Our target was an L,D-TPase catalytic domain-containing protein from Streptomycetaceae.

Target sequence: MAAWAVLTALALTPAALTGELAGAQAPATTLVFDKNPDDPTDSTLSVRQGGGLRATYRAGSGLGVQDDCARAKGWIPDGNWRIRSSTRTYDGNLIKGYAVHLQDMPCSRGTVTRTEMFIHSETDRDGGEGTSEARRWDGPGDYESNGCVKLDPADIEELFRLLDRIGWPTHLRVVP

Starting minibinder: QPPRTFEELIEALKETAEELELESAGREAAEMYREFAREQGEDVTDEEIDDFVFDFYYHFRRF

Modelled complex:
């Protein structure tokens, strides 16, 4: 009679449940910006997970200046850029709506620190597409920036929805 | 010396835009425009400042 009460205590070894929880890791998400020296306004931002490509987007960085030490003009330096925050409702002086704020990083020669670097678009402060003439997205010049990684409003909205679904990376990898 | 004419304002903003990253340049432009408008006796709203600063970047960011 007392031996059966001991068997219920052995059923409290939830090793299978613990192992299940420990084994439920999603594959890591990586975000890669591949700079295009032939046309920096036609560079590629890609989302990868578990070695598989999930999405690609056209993006650009800089004012056509391929010197990453040229403050406010040069494209984003290569490196592994930590993501500080992301929001759909950023309200900066020039950046509104969808924004991914990146760490500061020295340029390739170390002479200039590139600051205020983002992944962003030209959306309103609520994440909607702007309606003023200056905020319209209507040509390749819209991919130019002071160094931020810029993509069109529909693509950054899709990027945020995708990353919310599959998991946000911790960094942006920027490659030549 | 603060700019006294619109042309002086634009030249000051161009110099600032060449030296600062995007959001710092935008903040400085907003501050300069507000001060310029105040010296002209005008009280501008935050929305009017935002529109001016964005239009400045649209027209003059590629000096």
């Amino acid at each position: 009679m007392a031996a059966w009460a001991v068997l219920t205590a052995l059923a409290l070894t939830p090793a299978a449940l613990t192992g299940e929880l420990a084994g439920a890791q999603a594959p890591a998400t990586t975000l890669v910006f591949d700079k295009n020296p032939d046309d920096p306004t036609d560079s590629t931002l890609s989302v990868r997970q578990g070695g598989g490509l999930r999405a690609t987007y056209r993006a650009g960085s800089g004012l056509g200046v391929q010197d990453d030490c040229a403050r406010a003009k040069g494209w984003i330096p290569d490196g592994n850029w930590r993501i500080r925050s992301s929001t759909r409702t950023y309200d900066g002086n020039l950046i509104k709506g969808y924004a991914v704020h990146l760490q500061d990083m020295p340029c390739s020669r170390g002479t200039v620190t590139r600051t205020e670097m983002f992944i962003h678009s030209e959306t309103d402060r609520d994440g909607g597409e702007g309606t003023s003439e200056a905020r319209r997205w209507d040509g390749p010049g819209d991919y130019e920036s002071n160094g931020c990684v810029k993509l069109d409003p529909a693509d950054i909205e899709e990027l945020f929805r995708l990353l919310d679904r599959i998991g946000w990376p911790t960094h942006l990898r920027v490659v030549p | 010396q603060p700019p006294r004419t619109f042309e002086e304002l634009i030249e000051a903003l161009k110099e600032t835009a060449e030296e600062l990253e995007l959001e710092s340049a935008g903040r400085e432009a907003a501050e300069m425009y507000r001060e310029f408008a105040r010296e002209q006796g005008e009280d501008v709203t935050d929305e009017e400042i935002d529109d001016f600063v964005f239009d400045f970047y649209y027209h003059f960011r590629r000096f």

Every structure here was computer-modelled, and every effect on binding was predicted from those models rather than measured.

Let's begin with the binder edits L22M and F54Y, which came out about level with the start in the prediction. In helix 2, methionine kept leucine's packing against the target's L94 and I95 and traded N146 for H120. In helix 3, tyrosine stayed against the target's R135 and also reached A134. Similar chemistry apparently did a similar job, and the start remained the running best.

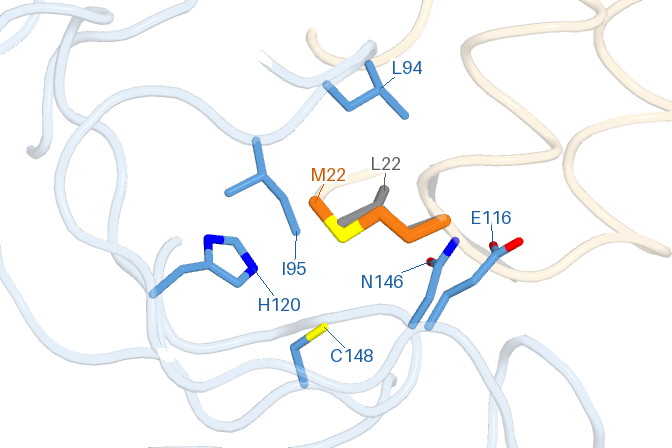
L22M near the target's L94, I95, H120 and N146, with the old side chain gray, the new one orange and target residues blue. These views use one predicted model apiece and draw its polar contacts as dashes; a bond that most other predictions lack is treated as absent in the text.

The second design, Y57N, came out far behind in the prediction. This helix 3 tyrosine had rested on the target's L94, and with asparagine the binder could not be placed reliably. A short polar side chain was probably a poor substitute for a ring covering a leucine.

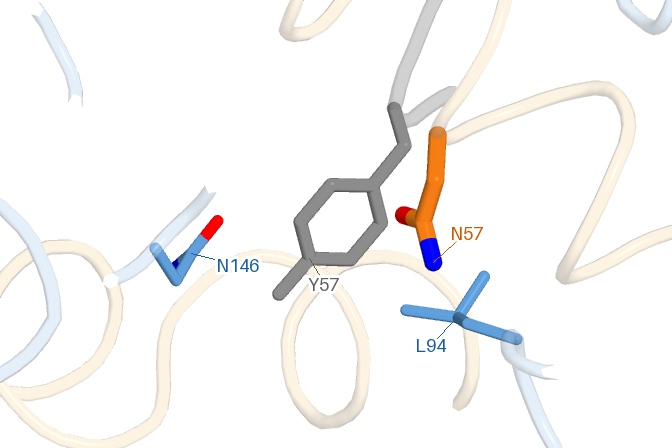
Y57N, overlaid on the earlier pose, beside the target's L94 and N146.

With E21D, the prediction put the design behind the running best. In the loop before helix 2, glutamate had lain against the target's R71, T115 and E116, hydrogen-bonded to the A72 backbone and formed a salt bridge with R114. Aspartate kept the charge, so its shorter reach may have mattered, though its position was too uncertain to tell.

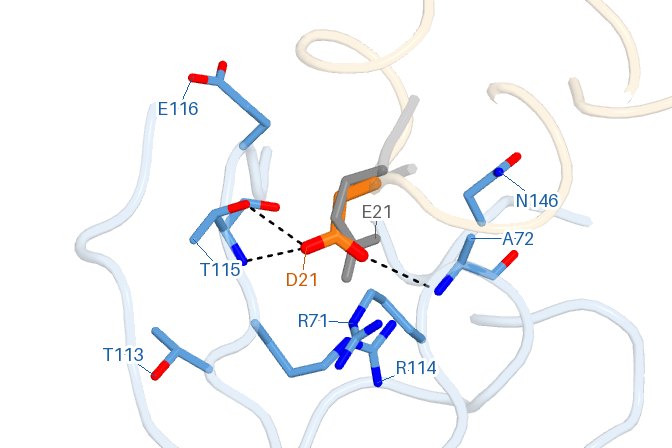
E21D among the target's R71, A72, R114, T115 and E116.

Next came L22Q with D55E, which fell far behind in the prediction. Glutamine put a polar amide where leucine had met the target's hydrophobic L94 and I95, whereas D55, in binder helix 3, had only grazed the target's A134. That made L22Q the likelier cause, but there was no dependable complex to inspect.

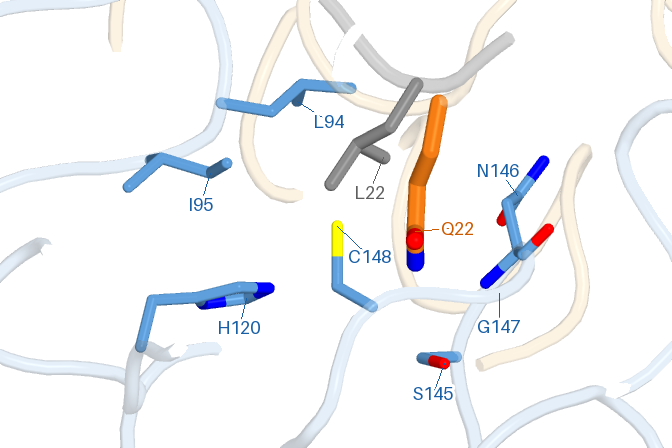
L22Q, superimposed on the earlier pose, near the target's L94, I95 and N146.

Pairing E18F with F54Y left the fifth design far behind in the prediction, without a settled binding position. Phenylalanine could not keep the salt bridge from E18, in helix 1, to the target's K73. Since F54Y had been tolerated alongside L22M, suspicion fell on the missing charge.

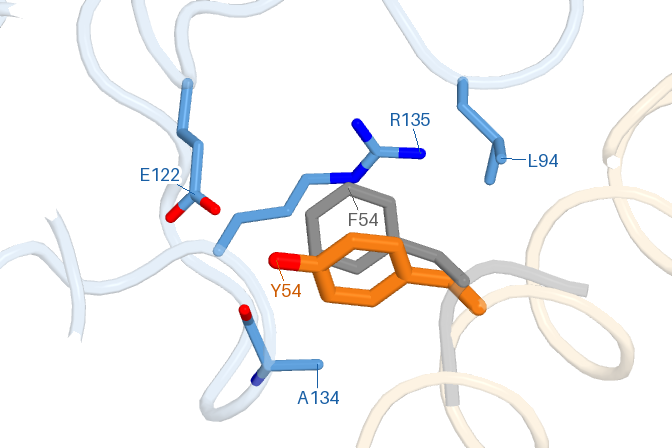
F54Y, laid over the earlier pose, with the target's L94, A134 and R135.

The sixth design combined E19D, E23R and R27A, and came out far behind in the prediction. The binder's E19 and R27 had only brushed the target, but E23, in helix 2, had hydrogen-bonded to the backbone of the target's N93, L94 and I95. A carboxylate can accept bonds from backbone NH groups, which arginine's side chain cannot. That loss could explain why no clear arrangement emerged, although the edit was not tested alone.

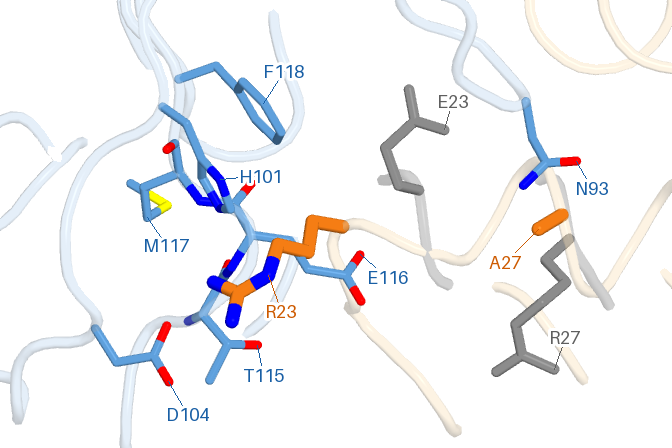
E23R and R27A, overlaid on the earlier pose, near the target's N93, E116 and F118.

E21A together with Y57D also landed far behind in the prediction, and its placement was uncertain. Alanine removed the carboxylate that had engaged the target's R114 and A72, while aspartate put a charge where a ring had covered the target's L94. Either could have been costly.

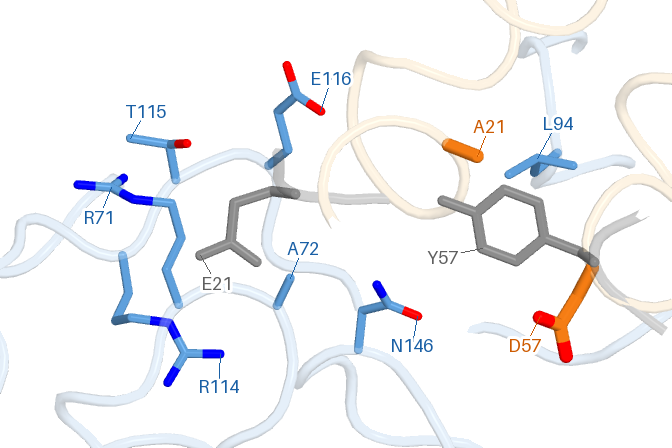
E21A and Y57D, set onto the earlier pose, with the target's R71, L94 and R114.

What about E21A, F54A and Y58F? In the prediction, that design trailed far behind. Besides the loop's acid, it gave up the helix 3 ring against the target's R135 and the hydroxyl of the tyrosine beside the target's A134. No trustworthy complex was found, and these losses could not be separated. The start was still the running best.

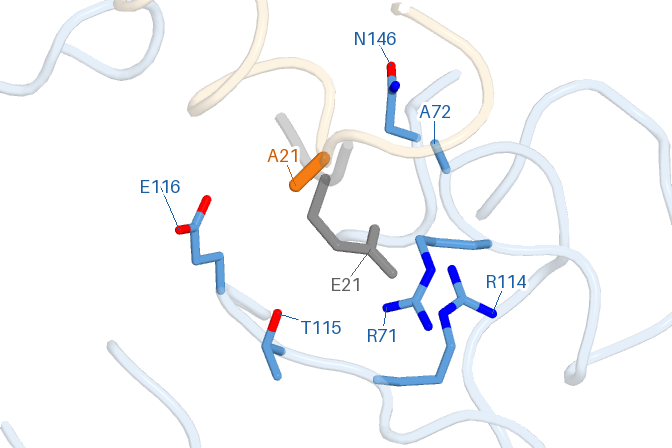
E21A, superimposed on the earlier pose, near the target's R71, A72 and R114.

The ninth design, E21D with R27K and A30K, came out far ahead in the prediction. Aspartate still lay against the target's R71, T115 and E116, but exchanged the links to R114 and A72 for a salt bridge with R71 and a hydrogen bond to T115. In helix 2, K27 skimmed the target's N93 much as arginine had. K30 packed against N93 and hydrogen-bonded to it, despite the target's positive K96 nearby, where alanine had made no lasting contact.

Elsewhere, the binder's L22 gained a backbone hydrogen bond to the target's E116, and its R61 and R62 settled against the target's L63 and E144, respectively. Remember that E21D alone had fallen behind, so one or both lysines seemed to make the difference, with the contacts pointing to K30. All three edits were carried into the new running best.

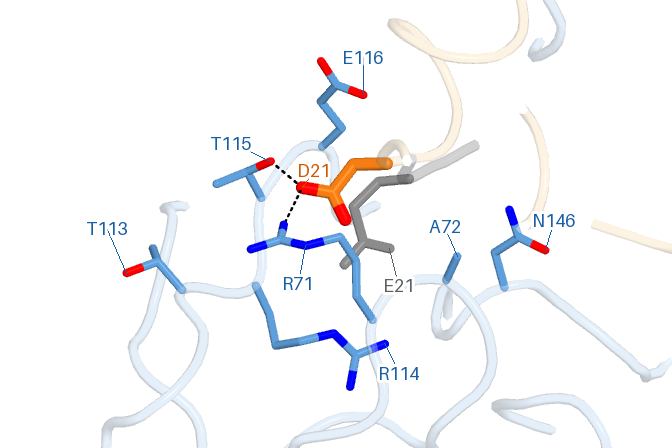
E21D with the target's R71, R114, T115 and E116.

On that background, L22Y, K27T and F54D came out far behind in the prediction, with no convincing fit to the target. The binder's K27 had had little contact to lose. Tyrosine may have crowded the site at the target's L94 and I95, and aspartate, though opposite in charge to the target's R135, probably could not replace a ring's packing on A134 and R135.

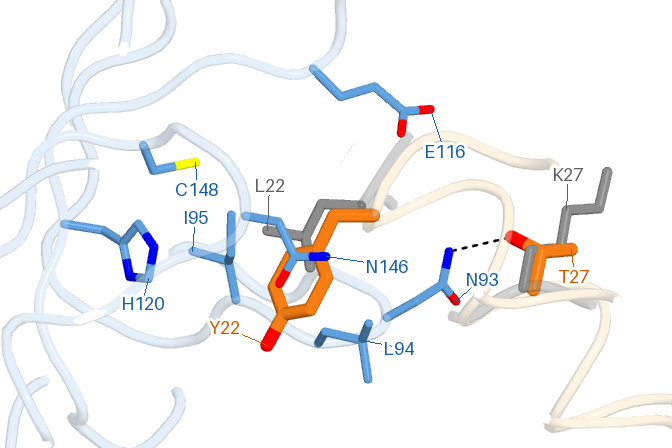
L22Y and K27T near the target's N93, L94, I95 and H120.

The prediction placed the eleventh design, D21N with L22G, behind the running best. Asparagine still touched the target's E116 but lost the R71 salt bridge and T115 hydrogen bond. Glycine gave up leucine's packing, and its backbone bonded to the target's N146 instead of E116. The binder's R61 also lost a hydrogen bond to the target's A72 backbone. Lost charge and lost hydrophobic surface were both plausible causes.

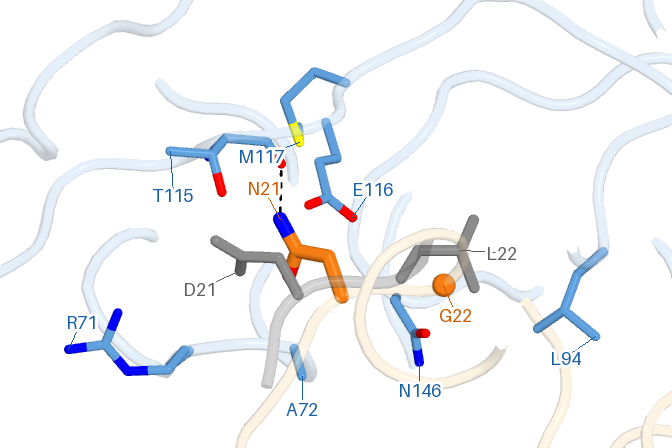
D21N and L22G among the target's R71, L94, E116 and N146.

At the binder's tail, R61K with F63Y came out far behind in the prediction. Lysine stayed against the target's L63 and was no longer near the like-charged K73, but lacked arginine's hydrogen bond to the A72 backbone. Tyrosine kept phenylalanine's packing on the target's L94 and H120, yet the backbone hydrogen bond to H120 disappeared. Conservative as both edits looked, they may have disturbed precise hydrogen-bond geometry.

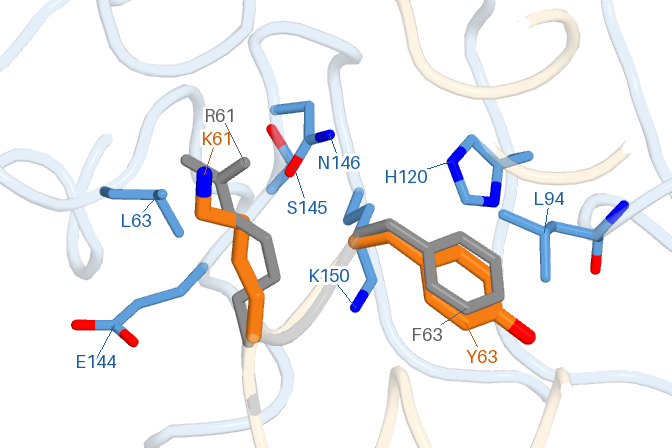
R61K and F63Y beside the target's L63, L94 and H120.

The single edit Y58L put the next design behind in the prediction. Tyrosine had leaned from helix 3 onto the target's A134, whereas leucine made only glancing contact with E122 and R136. Being hydrophobic was apparently not enough here without the ring's reach or flat face.

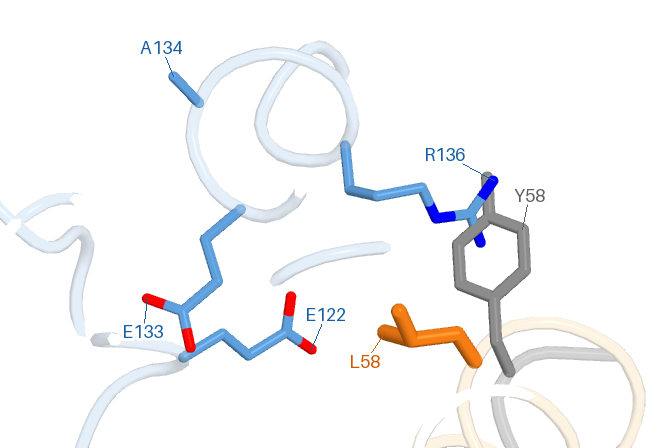
Y58L with the target's E122, A134 and R136.

For E18D with F54M, the prediction was a move ahead. The shorter acid in helix 1 preserved the salt bridge to the target's K73. Methionine retained phenylalanine's contacts with the target's A134 and R135 and added L94, perhaps because a flexible chain could reach where a rigid ring could not. Neither edit was tested alone, and both joined the running best.

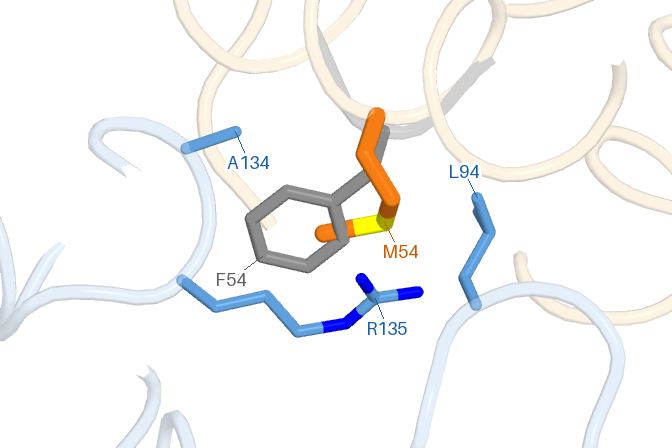
F54M near the target's L94, A134 and R135.

Then A17Y, L20P and L22K came out far behind in the prediction, leaving the binder's position unresolved. Its A17, in helix 1, and L20, in the following loop, had hardly met the target, but a bulky ring or a proline could have distorted that turn. Lysine, meanwhile, brought a charge to the position facing the target's L94 and I95. Any of them might have contributed.

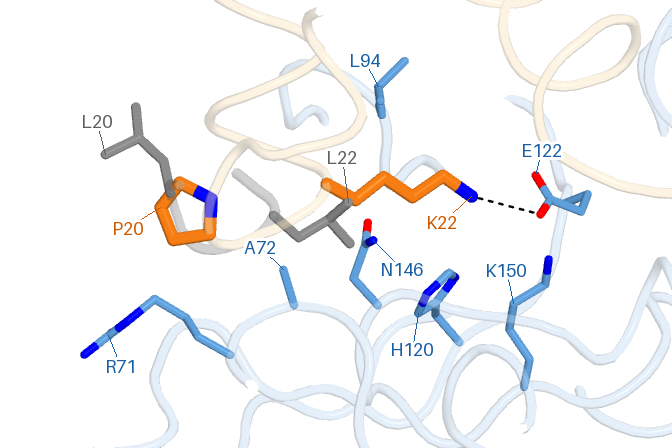
L22K and L20P, overlaid on the earlier pose, near the target's R71, A72, L94 and N146.

With L22V alone, the design came out ahead in the prediction and became the running best. Valine kept the packing on the target's L94 and N146 and the backbone hydrogen bond to E116. It no longer reached I95, and the binder's Y58 lost a contact with the target's E133. A smaller hydrophobic group may have fitted more easily, but the contacts did not explain the gain.

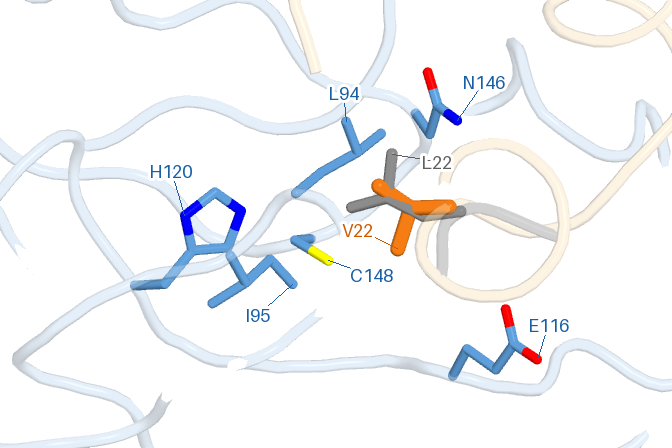
L22V among the target's L94, I95, E116 and N146.

That made it the best design overall. Carrying E18D, E21D, L22V, R27K, A30K and F54M, it came out far ahead of the start in the prediction, with a confidently modelled interface.

Final sequence: QPPRTFEELIEALKETADELDVESAGKEAKEMYREFAREQGEDVTDEEIDDFVMDFYYHFRRF

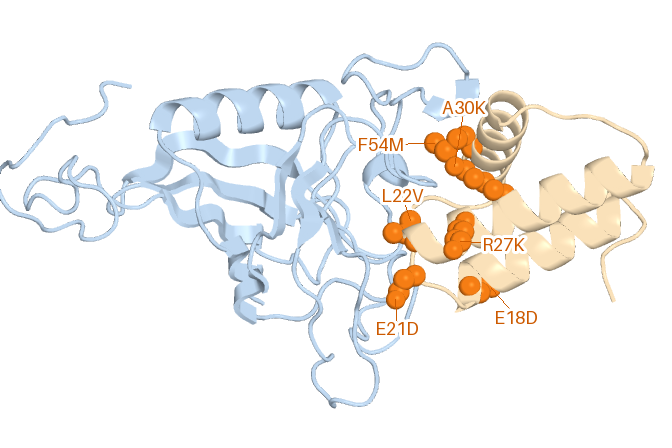
The whole final complex, with the target pale blue, the binder pale orange and side chains that differ from the start as orange spheres.

So what did this target want from a binder? The predictions favored hydrophobic cover around the target's L94, supplied by a compact valine at binder position 22, methionine at 54 and aromatic rings at 57 and 63, with the binder's Y58 resting on the target's A134. Around that patch they favored acids: the binder's D18 by the target's K73, D21 paired with the target's R71, and E23 against the target's backbone from N93 to I95. Aspartate at 21 came out ahead only in company with the binder's K27 and K30, the latter reaching the target's N93.

The favored models also kept the hydrogen bonds from the binder's R61 and F63 to the target's A72 and H120. The binder's S24 bonded to the target's E116, and its D50 paired with the target's K96 and R135, though neither position was varied.

The predictions argued against replacing the binder's Y57 with a small polar residue or its Y58 with leucine. Less certainly, because those edits came in groups, they disfavored removing the acids at 18, 21 or 23, putting glycine or a polar, charged or bulky aromatic residue at 22, shrinking 54 to alanine or aspartate, and disturbing the tail's hydrogen bonds.